# Substitutions in a Minibinder Against a Bacterial Serine Hydrolase

The target is a bacterial serine hydrolase family protein.

Target sequence: MTDVIIVHSMHGNSRNHWYQWLEHNLTLEGYDVTLFNFESPEAKTVDQWIEAMTKQINVRKKDTYFVTHGLGSITALKYIEMIDQPIEGFFSIAGFKEDAENIDLDIDLSNVTIDYDNIKKKVDNFYGLSSKNDKYVSYKETQRLMNALEGNLQIVEDGGHFLEEDGFETFTALQDRMQDYMTR

Starting binder sequence: MYNFSIELIERKDLPNNEVELVYEAINNDSDEGREKVGEVAIARDRETGQLYFETNFAGISEDKFDMIDEVMDELAERVESDPELDETITP

Folding the sequences together gives this model.
Amino acid sequence: MTDVIIVHSMHGNSRNHWYQWLEHNLTLEGYDVTLFNFESPEAKTVDQWIEAMTKQINVRKKDTYFVTHGLGSITALKYIEMIDQPIEGFFSIAGFKEDAENIDLDIDLSNVTIDYDNIKKKVDNFYGLSSKNDKYVSYKETQRLMNALEGNLQIVEDGGHFLEEDGFETFTALQDRMQDYMTR
Amino acid sequence: MYNFSIELIERKDLPNNEVELVYEAINNDSDEGREKVGEVAIARDRETGQLYFETNFAGISEDKFDMIDEVMDELAERVESDPELDETITP
Repeated sequence: MTDVIIVHSMHGNSRNHWYQWLEHNLTLEGYDVTLFNFESPEAKTVDQWIEAMTKQINVRKKDTYFVTHGLGSITALKYIEMIDQPIEGFFSIAGFKEDAENIDLDIDLSNVTIDYDNIKKKVDNFYGLSSKNDKYVSYKETQRLMNALEGNLQIVEDGGHFLEEDGFETFTALQDRMQDYMTR
Repeated sequence: MYNFSIELIERKDLPNNEVELVYEAINNDSDEGREKVGEVAIARDRETGQLYFETNFAGISEDKFDMIDEVMDELAERVESDPELDETITP
């Protein structure tokens, strides 16, 4: 049974946007889904995200995929640096590198570093999804992340930041892409 | 504006009945005359009807990202203005 871990963005929590819809649909398809939730209105650091992940996530086998959105890509990568269990794949939806500029964040990333060589030893495959009209994270920032991970990037024309405000309470294209990769 | 060429190098028929057309992007203004920058694929998503691109820039300098943005715009314009091309990538 393939394990899937969903890590939401800073633009809400696990009950927003498409996260519960994806959890539900993947569960119906036979996946074991962990929907991570960080509900602290006073969350101020990456370390607080990591602490919450350590309490909620258990990576127990190779056949495991992370699905991450925005800032959730950075926090998930930092979490992956800490674990010994290799995993099969990592999806980044509108993610960015820790040193990205011109992104409006409520969290300080100035002291965050990611060891990409370490990450690439633990994760076999990396996939990105971004949109040309994202007003929060330019697709070029997601491309910078995919370059560092040696992953492929898909760019859609009109996805916004993939928020419910952009029309994303469901995300069929993401589910289809994920299942294509996970069943290979 | 960049001086570039794009050349169709592959047609991929995907398992989900989508068709991906893969183009090579070439910078015509490099010090060496012609420089391969990377590959850009274009397709239509069968569920939404939106165009999407897939890029492979491993080892490509970030200063070329603005040119790739123009490549994607050119491919989208070709699809909009060429009914045969649009039909080819429409699932």

All structures and binding changes here are computed predictions, not measurements.

## 1. F65->H

The starting design is the first incumbent. Its F65, in helix 1, rests against target K140 and Q143. With F65->H applied, predicted binding is about the same, and the incumbent stays.

H65 only grazes target Q143 and N147, while binder E54 gains a hydrogen bond to target Y181. The phenyl ring seems dispensable, perhaps because its neighbours on the target are polar.

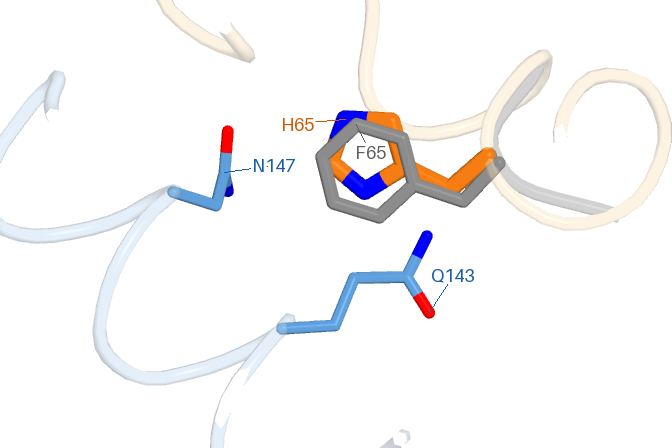
F65->H near target Q143 and N147, with the old binder laid onto the new pose, the old side chain gray, the new one orange and target residues blue. These views use one predicted model apiece and draw its polar contacts as dashes; the text counts only contacts that most of the models share.

## 2. L51->N/T55->E

Both positions lie in binder strand 4. L51 packs against target E157 and pairs with its backbone; T55 hydrogen-bonds to target Q143 and pairs with the backbone of L153. This mutant is predicted to bind far more weakly than the incumbent.

E55 keeps threonine's hydrogen bonds, but N51 has no lasting target contact. Asparagine favors strands less than leucine does and may loosen the pairing, although the new charge at 55 could also be responsible.

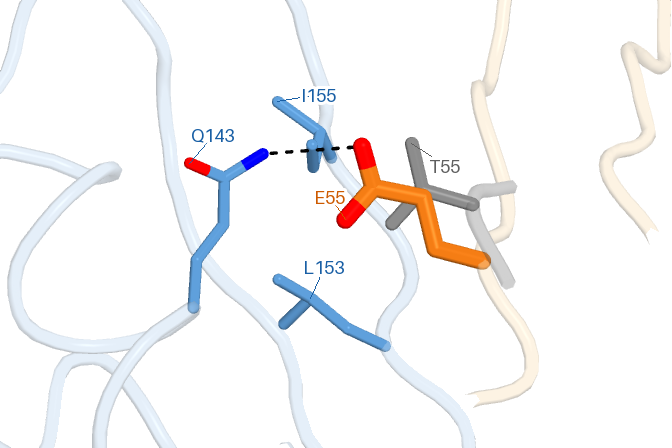
T55->E with target Q143, L153 and I155.

## 3. F53->T/D69->Y

Binder F53, in strand 4, pairs with the backbone of target I155. D69, in helix 1, forms a salt bridge with target K132, hydrogen-bonds to Y139 and leans on K140. The binder with F53->T/D69->Y underperforms the incumbent by a wide predicted margin.

T53 preserves the pairing. Y69 lies against target Y139 and K140 without aspartate's polar bonds, and binder D66 loses its salt bridge to K140. Removing an acid beside these lysines is a plausible cost, though it cannot be separated from losing the ring at 53.

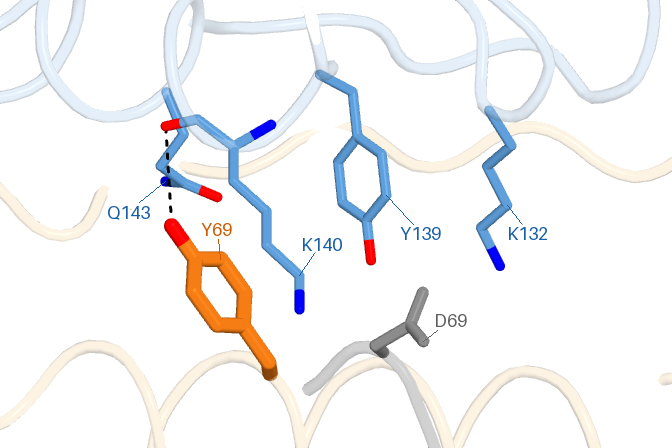
D69->Y with target K132, Y139, K140 and Q143.

## 4. M72->E

Binder M72, in helix 1, nestles against target Y139 and I155. With M72->E applied, binding is expected to be reduced.

E72 gives up that packing and forms a salt bridge with target K132. The new ion pair apparently does not repay the loss of nonpolar contact. A charged group must shed water to enter an interface, which can cancel much of what it gains there.

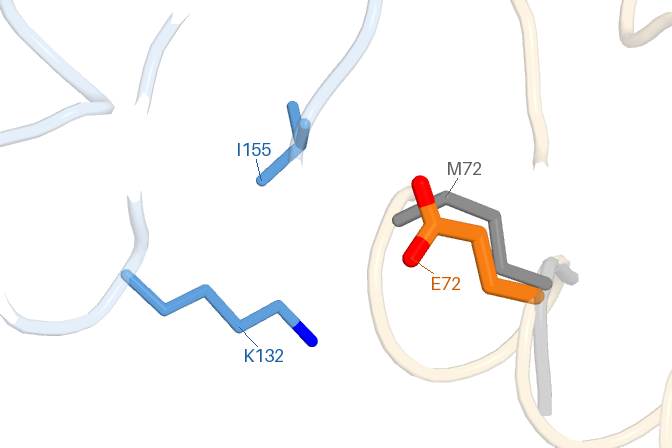
M72->E with target K132 and I155, the old binder laid onto the new pose.

## 5. E62->K/D69->P

In binder helix 1, E62 packs and forms a salt bridge with target R144, while D69 engages target K132, Y139 and K140. This mutant is computed to bind far more weakly than the incumbent.

The binder cannot be placed reliably, so its new contacts are unknown. General chemistry makes both substitutions suspect: lysine brings positive charge toward an arginine, and proline removes an acid while disrupting the helix's backbone hydrogen bonding.

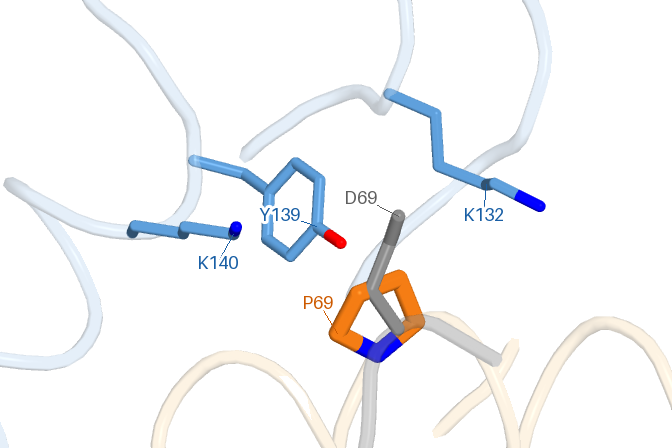
D69->P with target K132, Y139 and K140.

## 6. F53->L/M72->A

Both binder residues meet target I155, F53 through its backbone and M72 through packing that extends to Y139. The binder with F53->L/M72->A is predicted to underperform the incumbent.

L53 retains the backbone bond, but A72 no longer holds any target residue. Alanine is probably too short to cover the nonpolar patch. That reading agrees with mutant 4, although L53 may share the blame.

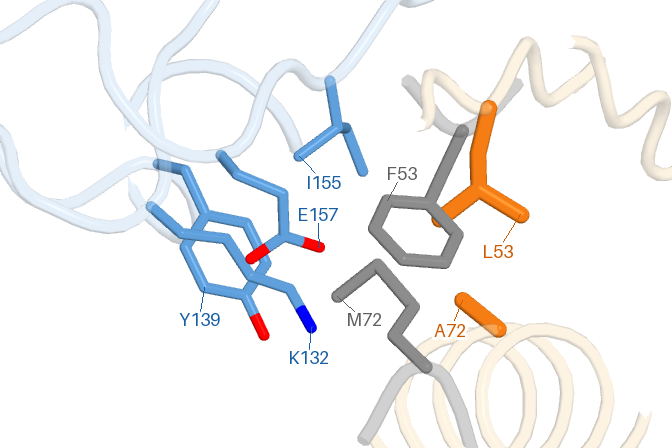
F53->L/M72->A with target K132, Y139, I155 and E157.

## 7. L51->M/D73->Y

Binder L51 pairs with target E157, and D73, in helix 1, forms a salt bridge with target K132. With L51->M/D73->Y applied, modelled binding is reduced.

M51 merely brushes E157, and Y73 finds no stable partner. A backbone bond and a salt bridge disappear together, so either loss could explain the decline. Methionine is nonpolar like leucine, yet that alone does not preserve the pairing here.

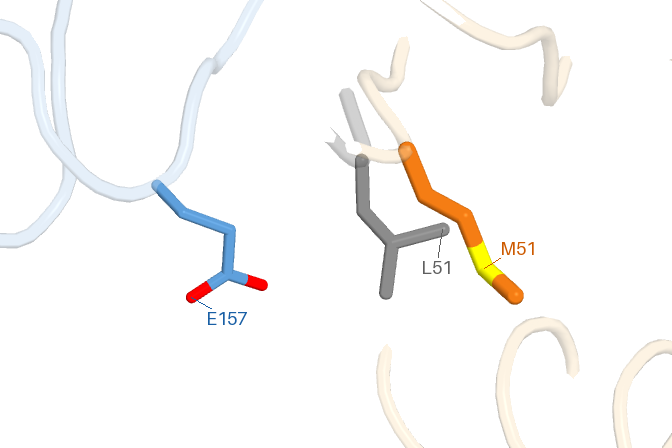
L51->M beside target E157.

## 8. F53->M/D69->F

Binder F53 pairs with target I155, while D69 makes polar bonds to target K132 and Y139. This mutant is expected to bind more weakly than the incumbent.

M53 keeps the pairing, and F69 spreads across target Y139, K140, Q143 and I155. However, aspartate's polar bonds are gone, as is the salt bridge from binder E62 to target R144. Broader packing may be a poor trade for matched charges, but as in mutant 3, position 53 changes too.

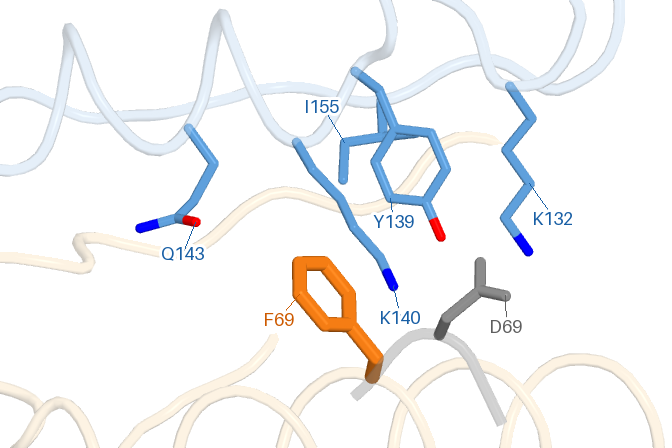
D69->F with target K132, Y139, K140, Q143 and I155.

## 9. L8->Y

Binder L8 sits in strand 1 and makes no persistent contact with the target. The binder with L8->Y is predicted to outbind the incumbent and replaces it, so Y8 is carried forward.

Y8 does not engage the target either, and the contacts leave the gain unexplained. An effect on the binder's own fold is one possibility.

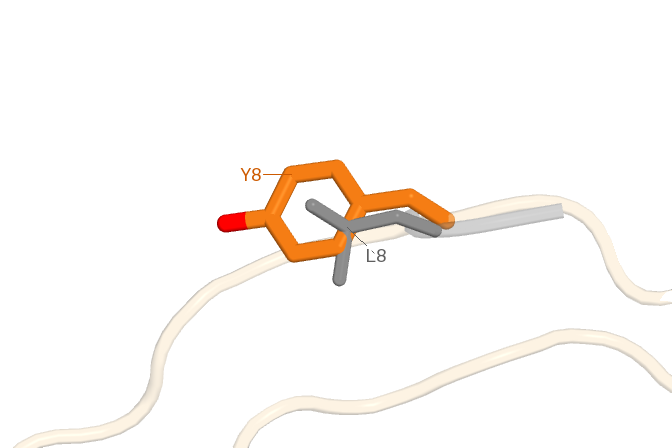
L8->Y, with no target residue near enough to be drawn.

## 10. M72->W

Binder M72 covers target Y139 and I155 from helix 1. With M72->W applied, predicted binding is sharply reduced.

W72 touches the same residues, while binder F57 loses contact with target Q143 and binder E20 gains a salt bridge to target R177. The rigid, bulky indole may fit poorly where flexible methionine can adapt. Together with the glutamate and alanine variants, this suggests that the site needs both nonpolar character and moderate size.

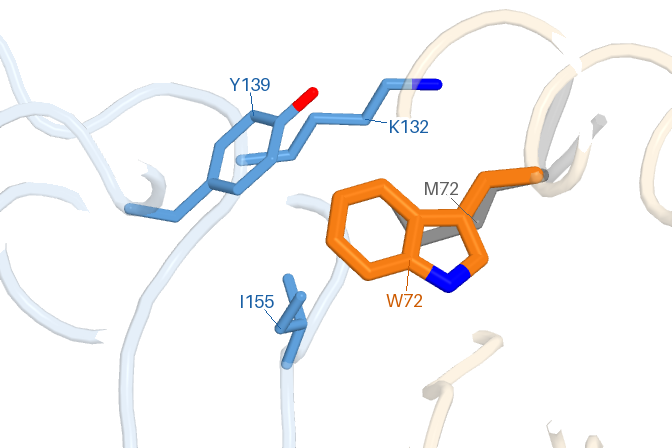
M72->W with target K132, Y139 and I155.

## 11. L51->I/F53->S

In binder strand 4, L51 and F53 make backbone hydrogen bonds to target E157 and I155, respectively. This mutant is modelled as binding more weakly than the incumbent.

S53 stays paired, but I51 loses its hold, and binder Q50 loses its bond to the backbone of target D158. This end of the strand appears to fray, as in the other mutants that replace L51. Backbone bonds can depend on side chains, which help position the strand, although neither substitution is tested alone.

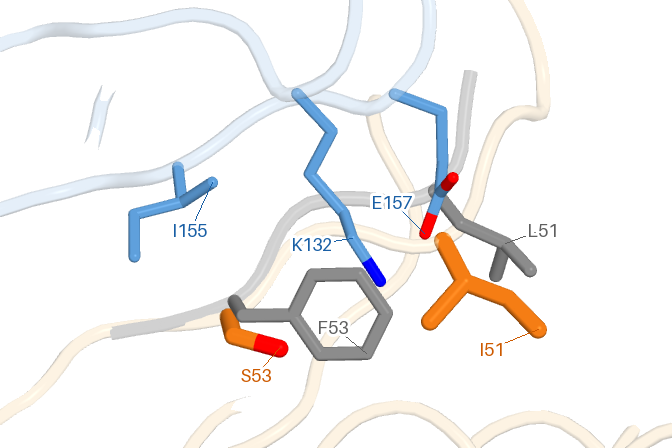
L51->I/F53->S with target K132, I155 and E157.

## 12. E18->D/F57->T

Binder E18, in strand 2, only skims target R177, and loop residue F57 rests on target Q143. The binder with E18->D/F57->T roughly matches the incumbent in predicted binding, and neither substitution is kept.

D18 has no regular partner. T57 packs against target Q143, M146, N147 and L153, with hydrogen bonds to M146, N147 and G151. The richer contacts bring no clear gain, perhaps because burying polar groups has a cost or because D18 offsets a benefit.

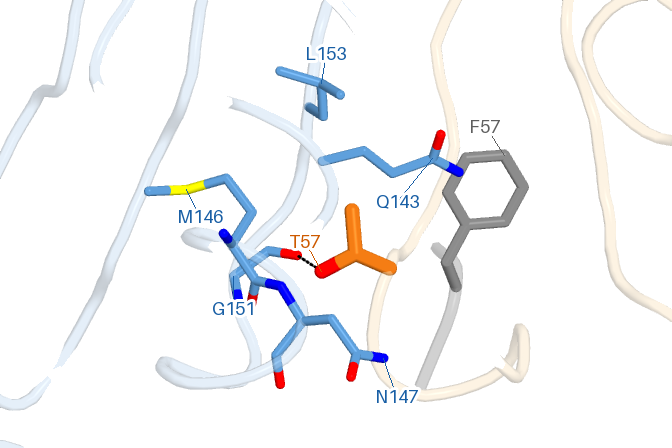
F57->T with target Q143, M146, N147, G151 and L153.

## 13. E62->A/F65->I

In binder helix 1, E62 forms a salt bridge with target R144, and F65 lies against target Q143. With E62->A/F65->I applied, binding is expected to be maintained, and the incumbent stays.

A62 loses the salt bridge, while I65 touches both Q143 and R144. Binder E20 also gains a salt bridge to target R177. Positions 62 and 65 look tolerant, though the new contacts could be masking a loss.

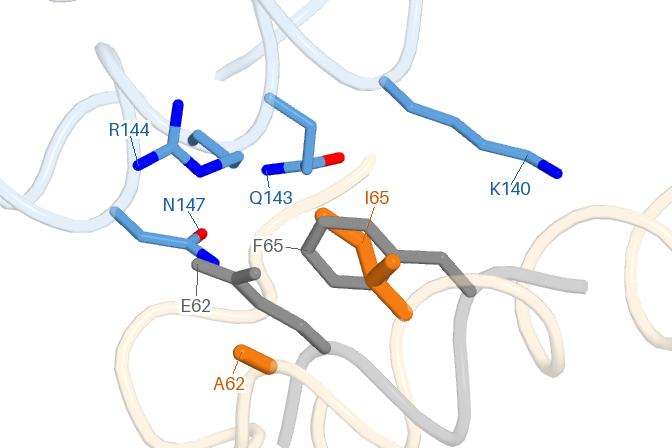
E62->A/F65->I with target K140, Q143, R144 and N147.

## 14. Y52->V

Binder Y52, in strand 4, lies across target strand residues Q154 and V156. This mutant is predicted to bind far more weakly than the incumbent.

V52 touches the same residues, and binder Q50 and L51 even gain hydrogen bonds to target E157, so the contacts alone do not explain the drop. Valine probably covers much less of the target strand than tyrosine's broad ring, and it offers no hydroxyl.

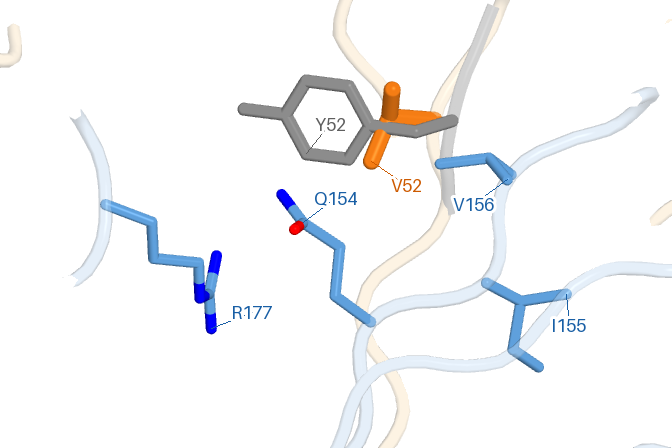
Y52->V with target Q154, I155, V156 and R177.

## 15. V19->T/E47->P

Binder V19, in strand 2, has no sustained target contact. Loop residue E47 touches target T172 and sits near the like charge of D176. The binder with V19->T/E47->P is computed to outbind the incumbent, and both substitutions are carried forward.

P47 packs against T172 and D176, while T19 stays off the interface. Proline may ease charge repulsion or steady the loop, but an indirect contribution from T19 is also possible.

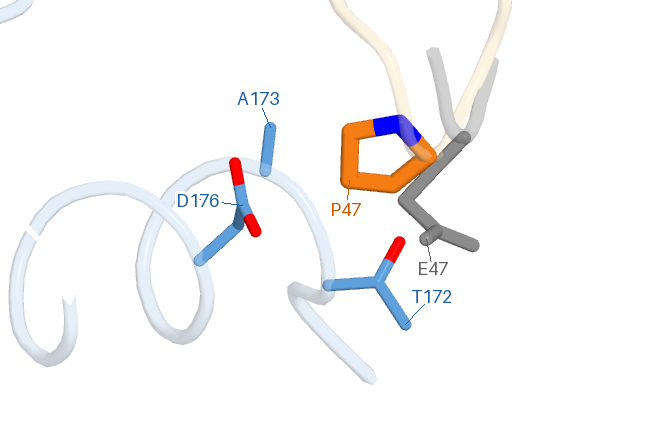
E47->P with target T172, A173 and D176.

## 16. D66->K/E80->H

In binder helix 1, D66 forms a salt bridge with target K140, and E80 lies near the similarly charged target E157. With D66->K/E80->H applied, predicted binding is about unchanged, and neither substitution is kept.

K66 disengages, and H80 makes only glancing contact with E157. Binder E62 switches its salt bridge from target R144 to K140. This substitute partner, or reduced repulsion at 80, may cushion the charge reversal.

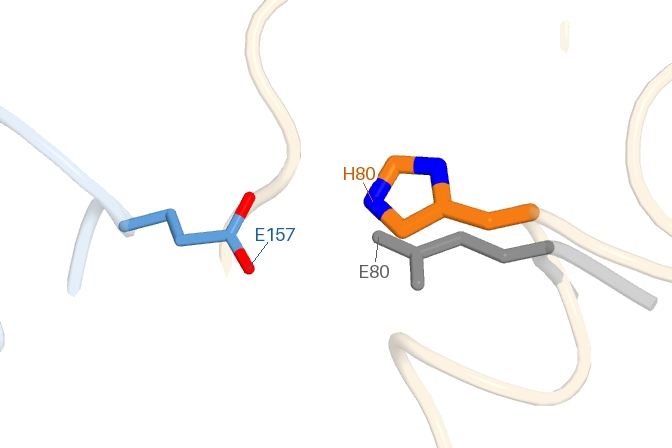
E80->H beside target E157.

## 17. P47->E/F57->M

Both binder positions lie in loops. P47, which returns to its starting glutamate, touches target T172 and D176, and F57 touches target Q143. This mutant is predicted to bind more strongly than the incumbent and takes its place.

E47 packs against T172 and hydrogen-bonds to it. M57 settles among target Q143, M146, N147 and L153, and its backbone bonds to N147 and G151. Binder E20 and E54 gain salt bridges to target R177 as binder D45 loses its own.

Flexible methionine may suit this partly nonpolar site better than phenylalanine, or than threonine, which reaches the same residues in mutant 12. Neither substitution is isolated, but proline at 47 is evidently not essential.

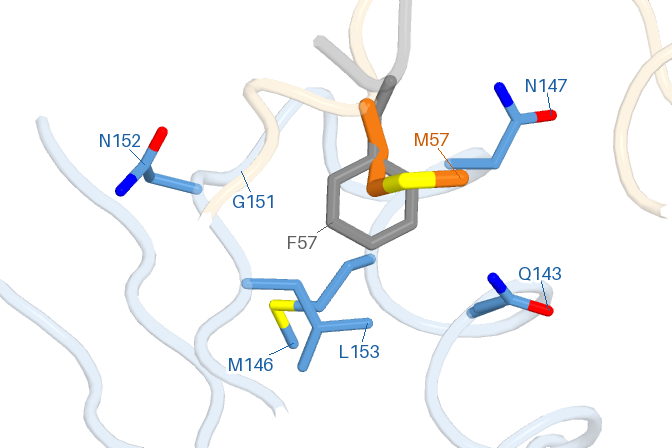
F57->M with target Q143, M146, N147, G151, N152 and L153.

## The overall best design

Mutant 17 ranks highest and is predicted to bind far better than the starting design, from which it differs by L8->Y/V19->T/F57->M.

Final binder sequence: MYNFSIEYIERKDLPNNETELVYEAINNDSDEGREKVGEVAIARDRETGQLYFETNMAGISEDKFDMIDEVMDELAERVESDPELDETITP

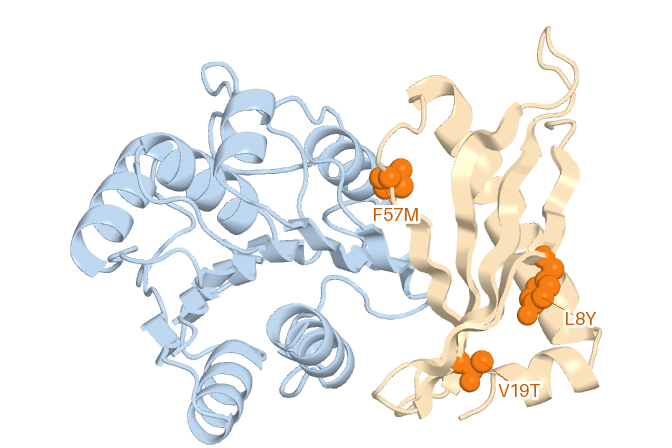
The whole final complex, with the target pale blue, the binder pale orange and side chains that differ from the start as orange spheres.

## What this target wants from a binder

The predictions favor a binder strand paired with the target's, joining the backbones of binder 53 and 55 to target I155 and L153. Two binder side chains have the clearest support from single substitutions: a broad aromatic Y52 over target Q154 and V156, and a flexible, nonpolar M72 against target I155.

Around this core, the predictions favor acids at binder 69 and 73 facing target K140 and K132, methionine at 57 beside target M146 and L153, and retention of binder L51 and F53. These preferences all rest on paired substitutions. Binder positions 62, 65 and 66 appear more forgiving, and Y8 helps without steady target contact.

They argue against shrinking binder Y52 to valine, placing a charged, tiny or oversized residue at 72, and trading the acids at 69 and 73 for aromatics or, at 69, proline. Extra contacts alone do not ensure stronger predicted binding.